# Fitting a minibinder to a putative nitroreductase domain

The surface this binder covers is mostly helical: a largely nonpolar strip of isoleucine, valine, methionine, leucine and cysteine side chains, bordered by a short loop and scattered charges. It belongs to the putative nitroreductase TM1586 domain-containing protein, from bacteria. The binder has 64 residues and meets this surface with two helices and the loop between them.

Target sequence: MFRFVAASDKRKPWHELFYLNDIDTFLNKENSGSFDTPLECVRIAPSASNKQPWRIIKDKDQNAFHFYLKRTPGYENIVKDIKLQNVDIGIAMCHFELMARELGLKGDWNVNDPHIKSGGMEYIVSWT

Starting binder: MEREERARRLEEELSGLSDEVREKLAEAVEEADDDDPEVFFKAAEEAKKLYKRELKEKGLEVFS

This is the structural model for those sequences.
């Protein structure tokens, strides 16, 4: 119901954060299946300076969600900023997992880089 | 309570959790090696611990 509640929010829209199969196709809430709410929980998550560095690609063929880190220019060269972005990804993972488990959705985290078109973003982990 | 209603409440509470949690997390993983992919799992695990405490204080006990 409130997928657009964030129009007044300080968070990025779905099409900037979530993709289908690769970065060329937007994932919308209607096409995310049972994981629409876990993804919304990621979108609303707090982050350092509200940079929202998480990007997620839903891989329809693997039935997986691949988490990526898009670093803000200027952040990648400062150790403190690297740690903050790493924390941000952990929070995104936490929001996704807590909601997925609450809904009884199956899966877990695994590191298995799919090597798909990701626009140079840093692959982090997948939920499979 | 329907699972859908529980999920809606959890989403609402997660949207209200603050920068305080993020700051505590930064302290908790301060010594982690940023080049080790385990840093993300460590951050996620610490976040779950903190969020479970915060959510329980707000009357919502979650399981992972």
């Amino acid at each position: 119901m409130f997928r657009f509640v964030a129009a007044s929010d300080k968070r990025k829209p779905w099409h900037e954060l979530f993709y289908l199969n690769d970065i060329d196709t937007f994932l919308n809430k209607e096409n995310s299946g049972s994981f629409d709410t876990p993804l919304e929980c990621v979108r609303i998550a707090p982050s350092a300076s509200n940079k929202q560095p998480w990007r997620i690609i839903k891989d329809k063929d693997q039935n997986a969600f691949h988490f990526y880190l898009k670093r803000t220019p200027g952040y990648e060269n400062i150790v403190k900023d690297i740690k903050l972005q790493n924390v941000d990804i952990g929070i995104a993972m936490c929001h996704f997992e807590l909601m997925a488990r609450e809904l009884g959705l199956k899966g877990d985290w695994n590191v298995n880089d799919p090597h798909i078109k990701s626009g140079g973003m840093e692959y982090i982990v997948s939920w499979t | 309570m329907e699972r859908e209603e529980r999920a809606r409440r959890l989403e609402e509470e997660l949207s209200g959790l603050s920068d305080e949690v993020r700051e505590k997390l930064a302290e908790a993983v301060e010594e982690a090696d940023d080049d080790d992919p385990e840093v993300f799992f460590k951050a996620a695990e610490e976040a779950k611990k903190l969020y479970k405490r915060e959510l329980k204080e707000k009357g919502l006990e979650v399981f992972s």

Every structure and binding outcome here is predicted by computer rather than measured. Each variant is made from the running best, initially the starting binder, and compared with it. Mutations always refer to the binder and carry forward only when their variant becomes the running best.

## The two helices and their connecting loop

Variant 1. What happens when E11K, R22F, Y51F and F63W are made together?

Result: Computed binding stays about level, and the starting binder remains the running best. Lys11 removes a like-charge pairing with target Glu40 and reaches target Ile44. Phe22 keeps the arginine's contacts with target Ser47, Ala48 and Ile91, adding Leu84 and Val87. Phe51, however, loses the tyrosine's hydrogen bond to target His95 and retains only target Leu98, which Trp63 also meets. Gains and losses may cancel.

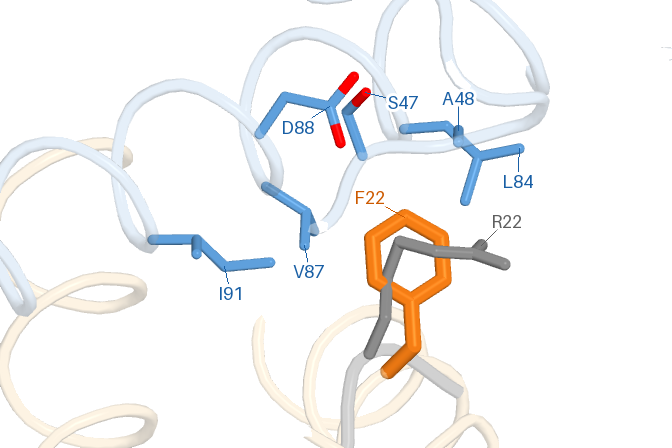
R22F is shown with the old side chain in gray, the new one in orange, and target Ser47, Ala48, Leu84, Val87, Asp88 and Ile91 in blue. Each close-up shows one of several predicted models, with close polar atoms joined by dashes; only those that persist from model to model count as bonds in the text.

Variant 2. How does the binder fare with D34E and Y51F?

Result: Computed binding goes down. Asp34, in the binder's loop, forms a salt bridge with target Lys83 and a hydrogen bond with target Asn86. Glutamate carries the same charge but is one carbon longer, and makes neither. Phe51 still lies against target Cys94, His95 and Leu98, but has no hydroxyl to bond with His95. Either loss could be responsible.

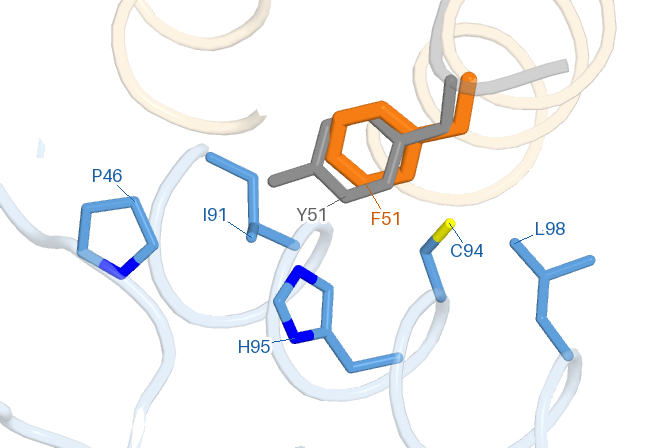
Y51F is shown near target Cys94, His95 and Leu98.

Variant 3. What follows from L10H and E11L, neighbors in the first helix?

Result: There is no clear change in computed binding. Leu10 rests against target Met99 and Glu102, whereas His10 finds no lasting partner. Meanwhile, Leu11 removes the negative charge near target Glu40 and spreads across target Cys41, His95 and Met99. Nonpolar contact gained at one position may replace what is lost at the other.

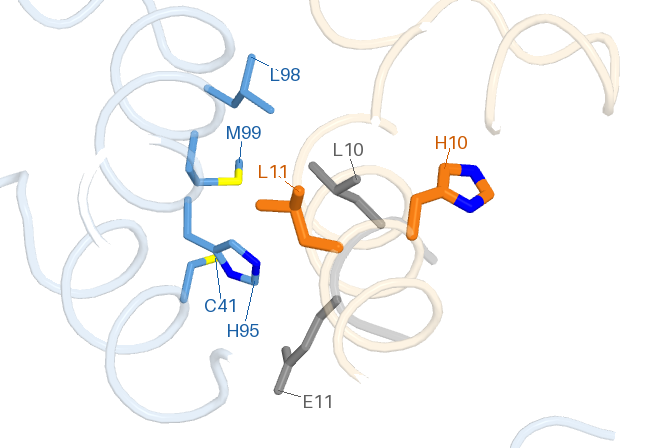
E11L and L10H appear beside target Cys41, His95, Leu98 and Met99, with the old binder overlaid on the new pose.

Variant 4. What is the combined effect of R3I, L14M, F40M and A43K?

Result: Computed binding falls, and the binder shifts on the target. Phe40 in the second helix sits against target Asn86, Ile89 and Ile124, but the more flexible Met40 only skims that region. Met14 leaves target Cys41 and His95 for Pro46, Ile3 loses a hydrogen bond to target Leu103, and Lys43 hardly reaches target Asn86. With the whole pose moving, no single mutation can be blamed.

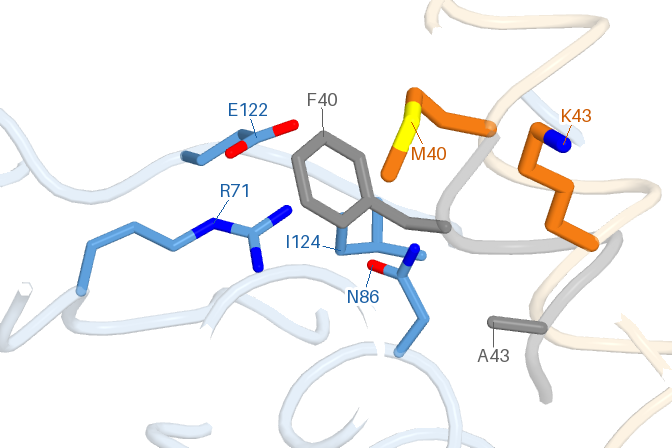
F40M and A43K appear near target Arg71, Asn86, Glu122 and Ile124, with the old binder overlaid on the new pose.

## Along the first helix

Variant 5. What does R3I do on its own?

Result: Computed binding holds roughly steady. Binder Arg3 leans on target Leu103 and hydrogen-bonds to its backbone, while isoleucine merely grazes target Glu102 and Leu103. That bond appears dispensable, perhaps because water competes for it near the end of the helix. R3I alone therefore does not account for the decline in variant 4.

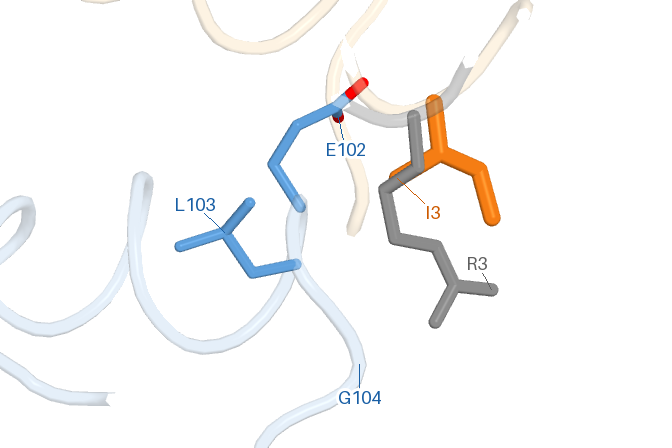
R3I is shown beside target Glu102, Leu103 and Gly104.

Variant 6. And what does L10H do on its own?

Result: This time computed binding drops. His10 touches target Met99 but loses the leucine's contact with target Glu102, and a polar ring probably suits the methionine less well. New contacts elsewhere, including a salt bridge from binder Arg22 to target Asp88, do not make up the difference. Comparison with variant 3 suggests that E11L offsets the cost of this histidine.

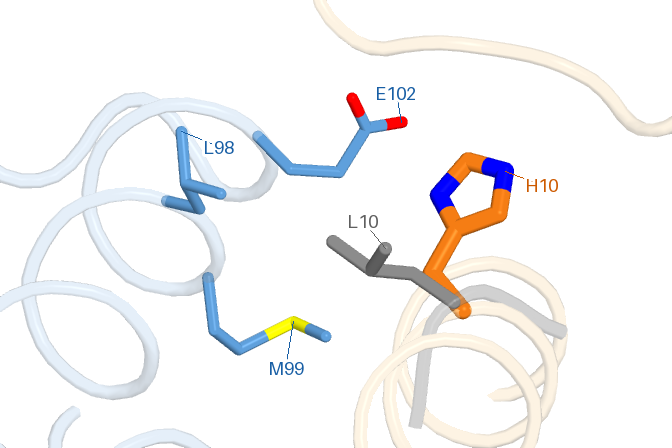
L10H is shown with target Leu98, Met99 and Glu102.

Variant 7. How does replacing two arginines, through R8K and R22H, affect the design?

Result: Computed binding goes up, and this variant becomes the running best. His22 keeps the contacts with target Ser47, Ala48 and Ile91, adds Leu84 and Val87, and hydrogen-bonds to target Asp88. Its compact ring offers both a packing surface and polar nitrogens, a plausible match for this mixed site. The backbone of binder Val29 also gains a bond to target Lys83. Position 8 has no lasting contact before or after, so R22H is the likelier cause, though it is not tested alone.

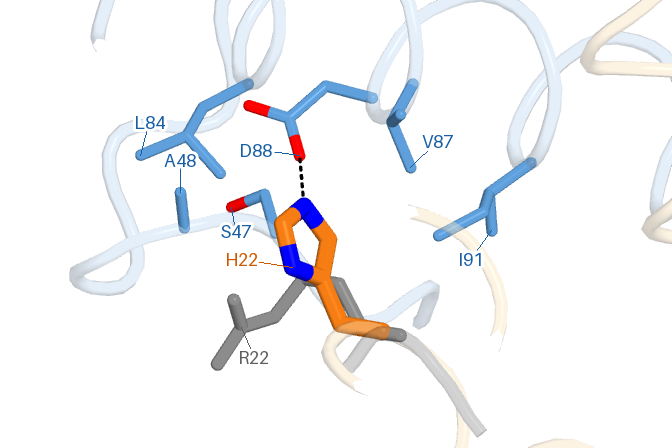
R22H is shown among target Ser47, Ala48, Leu84, Val87, Asp88 and Ile91.

## The binder's loop and the middle of the interface

Variant 8. What comes of D35G in the connecting loop?

Result: Computed binding declines. Neither Asp35 nor Gly35 has a steady partner on the target, so direct contacts do not explain it. Glycine may loosen the loop, which would fit the loss of the bond between binder Val29 and target Lys83.

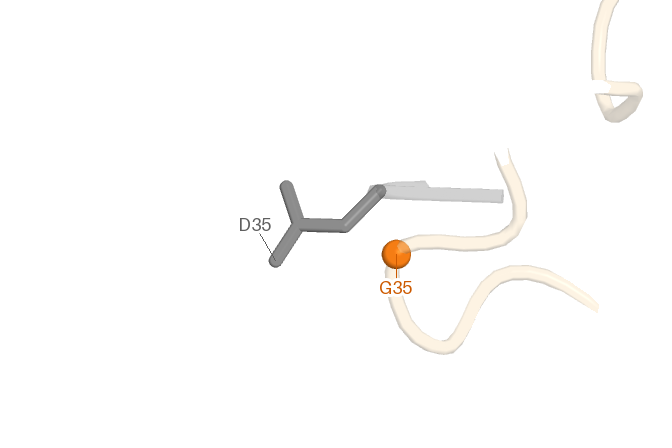
D35G is shown with no target residue close enough to draw.

Variant 9. Where do E13N, L14F, H22Y and F63T take the design?

Result: Computed binding goes down sharply. Tyr22 still bonds to target Asp88 and adds a bond to the backbone of target Ala48, though it loses Leu84. Phe14 adds target Leu98, Thr63 trades target Glu97 and Leu98 for hydrogen bonding to Glu102, and Asn13 has no steady partner. These local changes hardly explain so large a fall. Farther away, target Lys83 loses its salt bridge to binder Asp34 and its bond to binder Val29, so the bulkier rings may disturb how the binder sits.

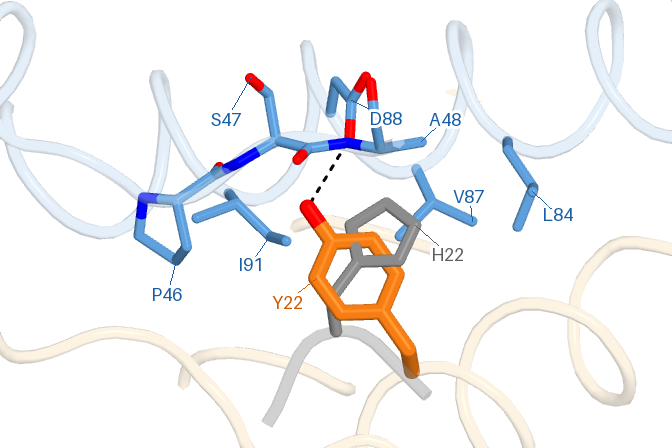
H22Y is shown near target Ser47, Ala48, Leu84, Val87, Asp88 and Ile91.

Variant 10. What is the effect of D34A alone?

Result: The mutation lowers computed binding. Ala34 still touches target Lys83, and its backbone bonds to target Asn86, but a methyl group cannot form the salt bridge. The bond from binder Val29 to Lys83 also disappears. Together with variant 2, this suggests that both the charge and the short reach of aspartate suit the site.

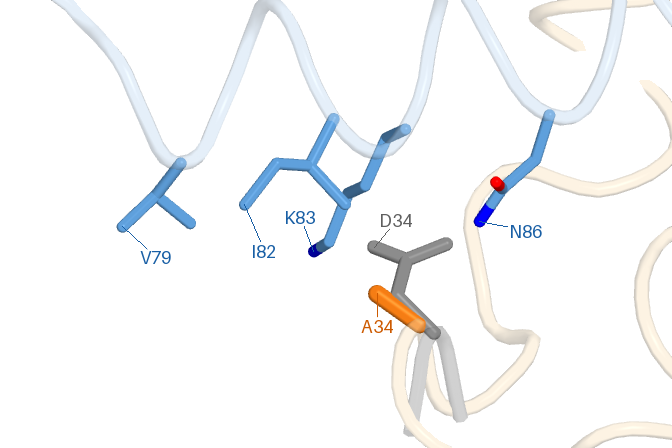
D34A is shown beside target Val79, Ile82, Lys83 and Asn86.

Variant 11. How does the design respond to E12K, L25I, A43M and Y51Q?

Result: A large drop in computed binding follows. Gln51 preserves the hydrogen bond to target His95 but no longer lies against that residue as the tyrosine does. Ile25 adds target Val87, Met43 presses against target Asn86 and Val87, and Lys12 has no lasting contact. Losing the aromatic ring or crowding the alanine's place at position 43 could be costly, but the mutations cannot be separated here.

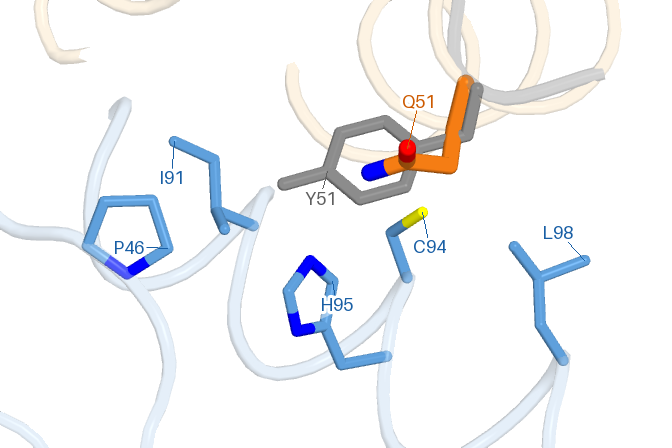
Y51Q is shown with target Cys94, His95 and Leu98.

Variant 12. What happens when G16T and A47Q enlarge two small residues?

Result: Computed binding moves down. Thr16 gains contact with target Arg3, and Gln47 reaches target Ile91 as well as the alanine's partner, Cys94. Yet binder His22 slips from target Leu84 and Val87 toward Pro46. A long polar side chain may fit poorly against this nonpolar stretch, although G16T could also contribute.

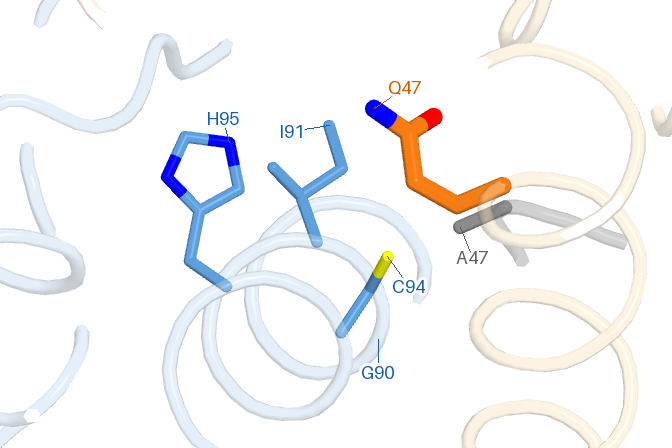
A47Q is shown facing target Gly90, Ile91, Cys94 and His95.

## The flanks of the interface

Variant 13. What do E11F, S15E, L25V and F63K do together?

Result: Computed binding rises, and all four mutations join R8K and R22H in the running best. Phe11 replaces a carboxylate close to target Glu40 with a ring that covers target Glu40, Cys41 and Ile44. Glu15 keeps the serine's contact with target Ile44, Val25 meets target Val87 as well as Ile91, and Lys63 gives up target Glu97 and Leu98. Exchanging repulsion for nonpolar contact at position 11 is a plausible explanation, consistent with E11L earlier, but the credit belongs to the set.

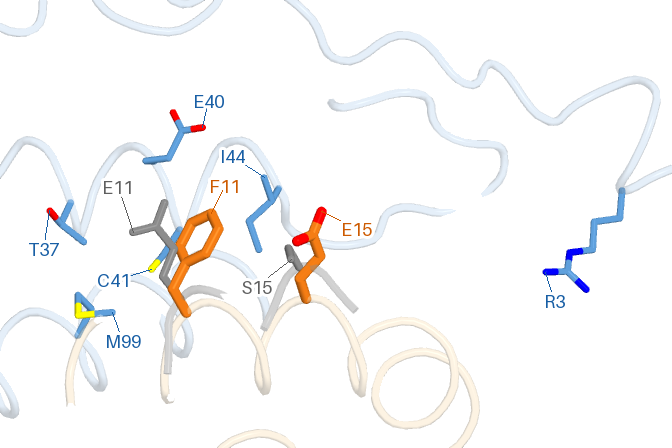
E11F and S15E are shown near target Arg3, Thr37, Glu40, Cys41, Ile44 and Met99.

Variant 14. What comes of placing glutamates in the second helix with F41E and K52E?

Result: Computed binding is essentially unchanged, so neither mutation is kept. Phe41 contacts target Met93, Val111 and Val125, while Glu41 has no steady partner. Lys52 only brushes target Leu98, and Glu52 loses even that. The contacts do not explain why removing the ring costs so little; this patch may contribute less than its appearance suggests.

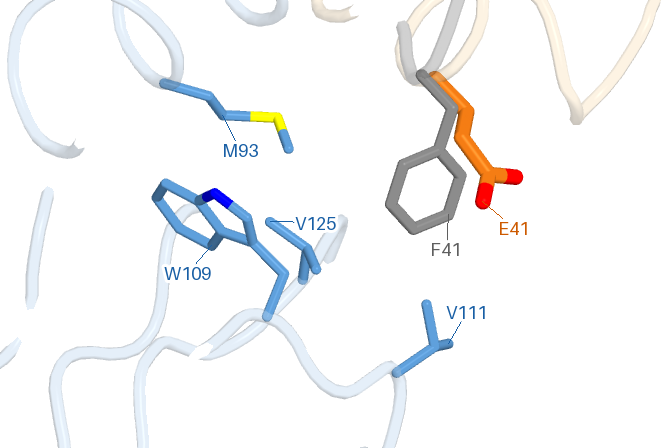
F41E is shown with target Met93, Trp109, Val111 and Val125.

Variant 15. How does the single mutation F40P fare?

Result: It sends computed binding up, and F40P is carried into the running best. Pro40 retains target Asn86, Ile89 and Ile124 while giving up Met93, so added contact is not the explanation. Position 40 lies near the start of the second helix, where proline is often well accommodated. Its rigid ring may steady the backbone while keeping contacts that the flexible methionine of variant 4 does not hold.

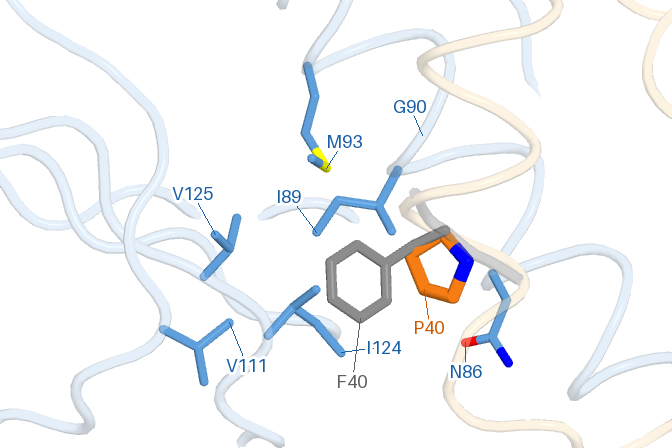
F40P is shown near target Asn86, Ile89, Met93 and Ile124.

Variant 16. What follows from R3I, R6E, F11M and A47V?

Result: Computed binding falls steeply. Binder Arg6 forms a salt bridge with target Glu102, and Glu6 puts a like charge there instead. Met11 loses the phenylalanine's contact with target Ile44, Ile3 loses the bond to target Leu103, and Val47 keeps target Ile91 and Cys94 with added bulk. Since R3I alone is neutral in the starting binder, the charge reversal is a likelier cause, though the other mutations may share the blame.

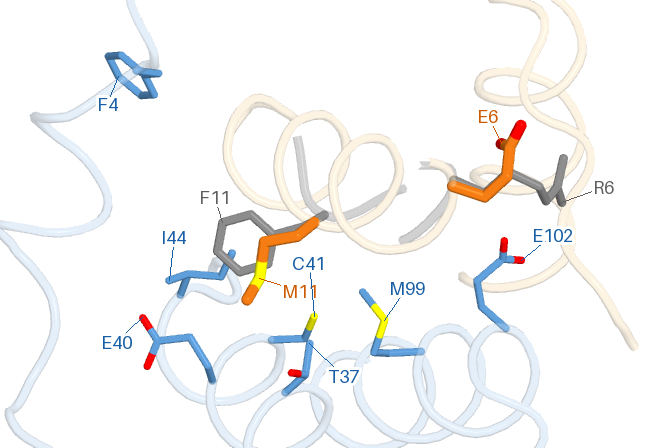
F11M and R6E are shown near target Glu40, Cys41, Ile44, Met99 and Glu102.

Variant 17. What is the effect of K8E and S18G in the first helix?

Result: Computed binding stays about where it is, and the running best stands. Position 8 has no steady target contact with either charge. Ser18 rests against target Pro46, which Gly18 only grazes, so that small contact appears to matter little.

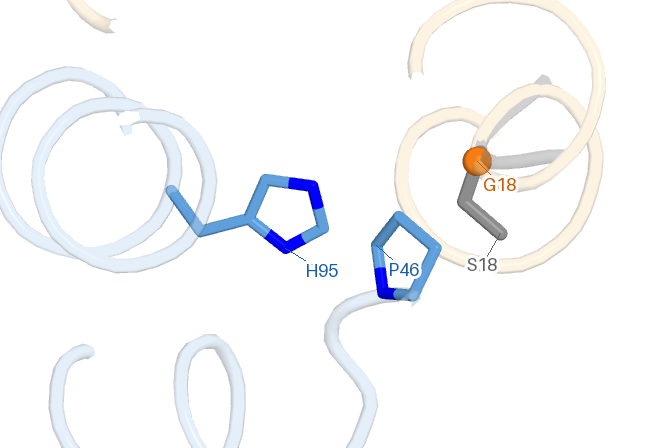
S18G is shown beside target Pro46 and His95.

## The interface as a whole

The best design is variant 15, whose computed binding is far above that of the start, with a confidently predicted interface. It carries R8K, E11F, S15E, R22H, L25V, F40P and F63K.

Final binder: MEREERAKRLFEELEGLSDEVHEKVAEAVEEADDDDPEVPFKAAEEAKKLYKRELKEKGLEVKS

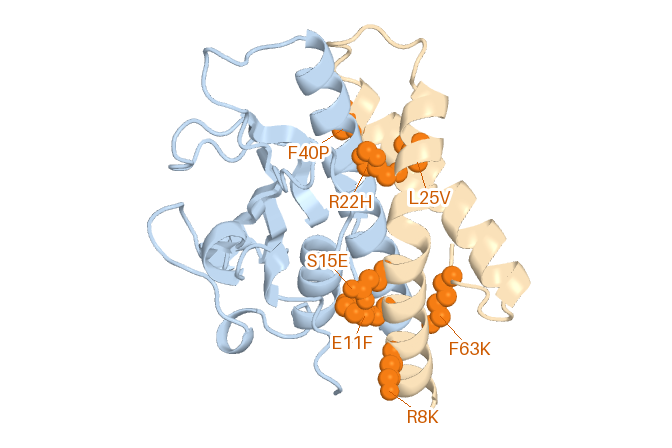
The final complex is shown with the target in pale blue, the binder in pale orange, and side chains that differ from the start as orange spheres.

Along the binder's first helix, the predictions favor nonpolar side chains: Leu10 against target Met99, Phe11 over target Cys41 and Ile44, Leu14 by target His95, and Val25 against target Val87 and Ile91. In the second helix they favor proline at 40, small residues at 43 and 47, and a tyrosine at 51 that offers target His95 both a ring and a hydroxyl. The preferred polar partners are Arg6 for target Glu102, His22 for target Asp88, and Asp34 for target Lys83. Single mutations support the choices at 10, 34 and 40; the rest are inferred from combinations.

Binder positions 3, 8, 18, 41 and 52 appear tolerant of the replacements tried. The predictions argue against negative charge facing target Glu40 or Glu102, histidine at 10, glycine at 35, and removing or lengthening the aspartate at 34. They also suggest avoiding extra bulk at 14, 43 and 47, where variants with larger side chains show lower computed binding even when they add contacts.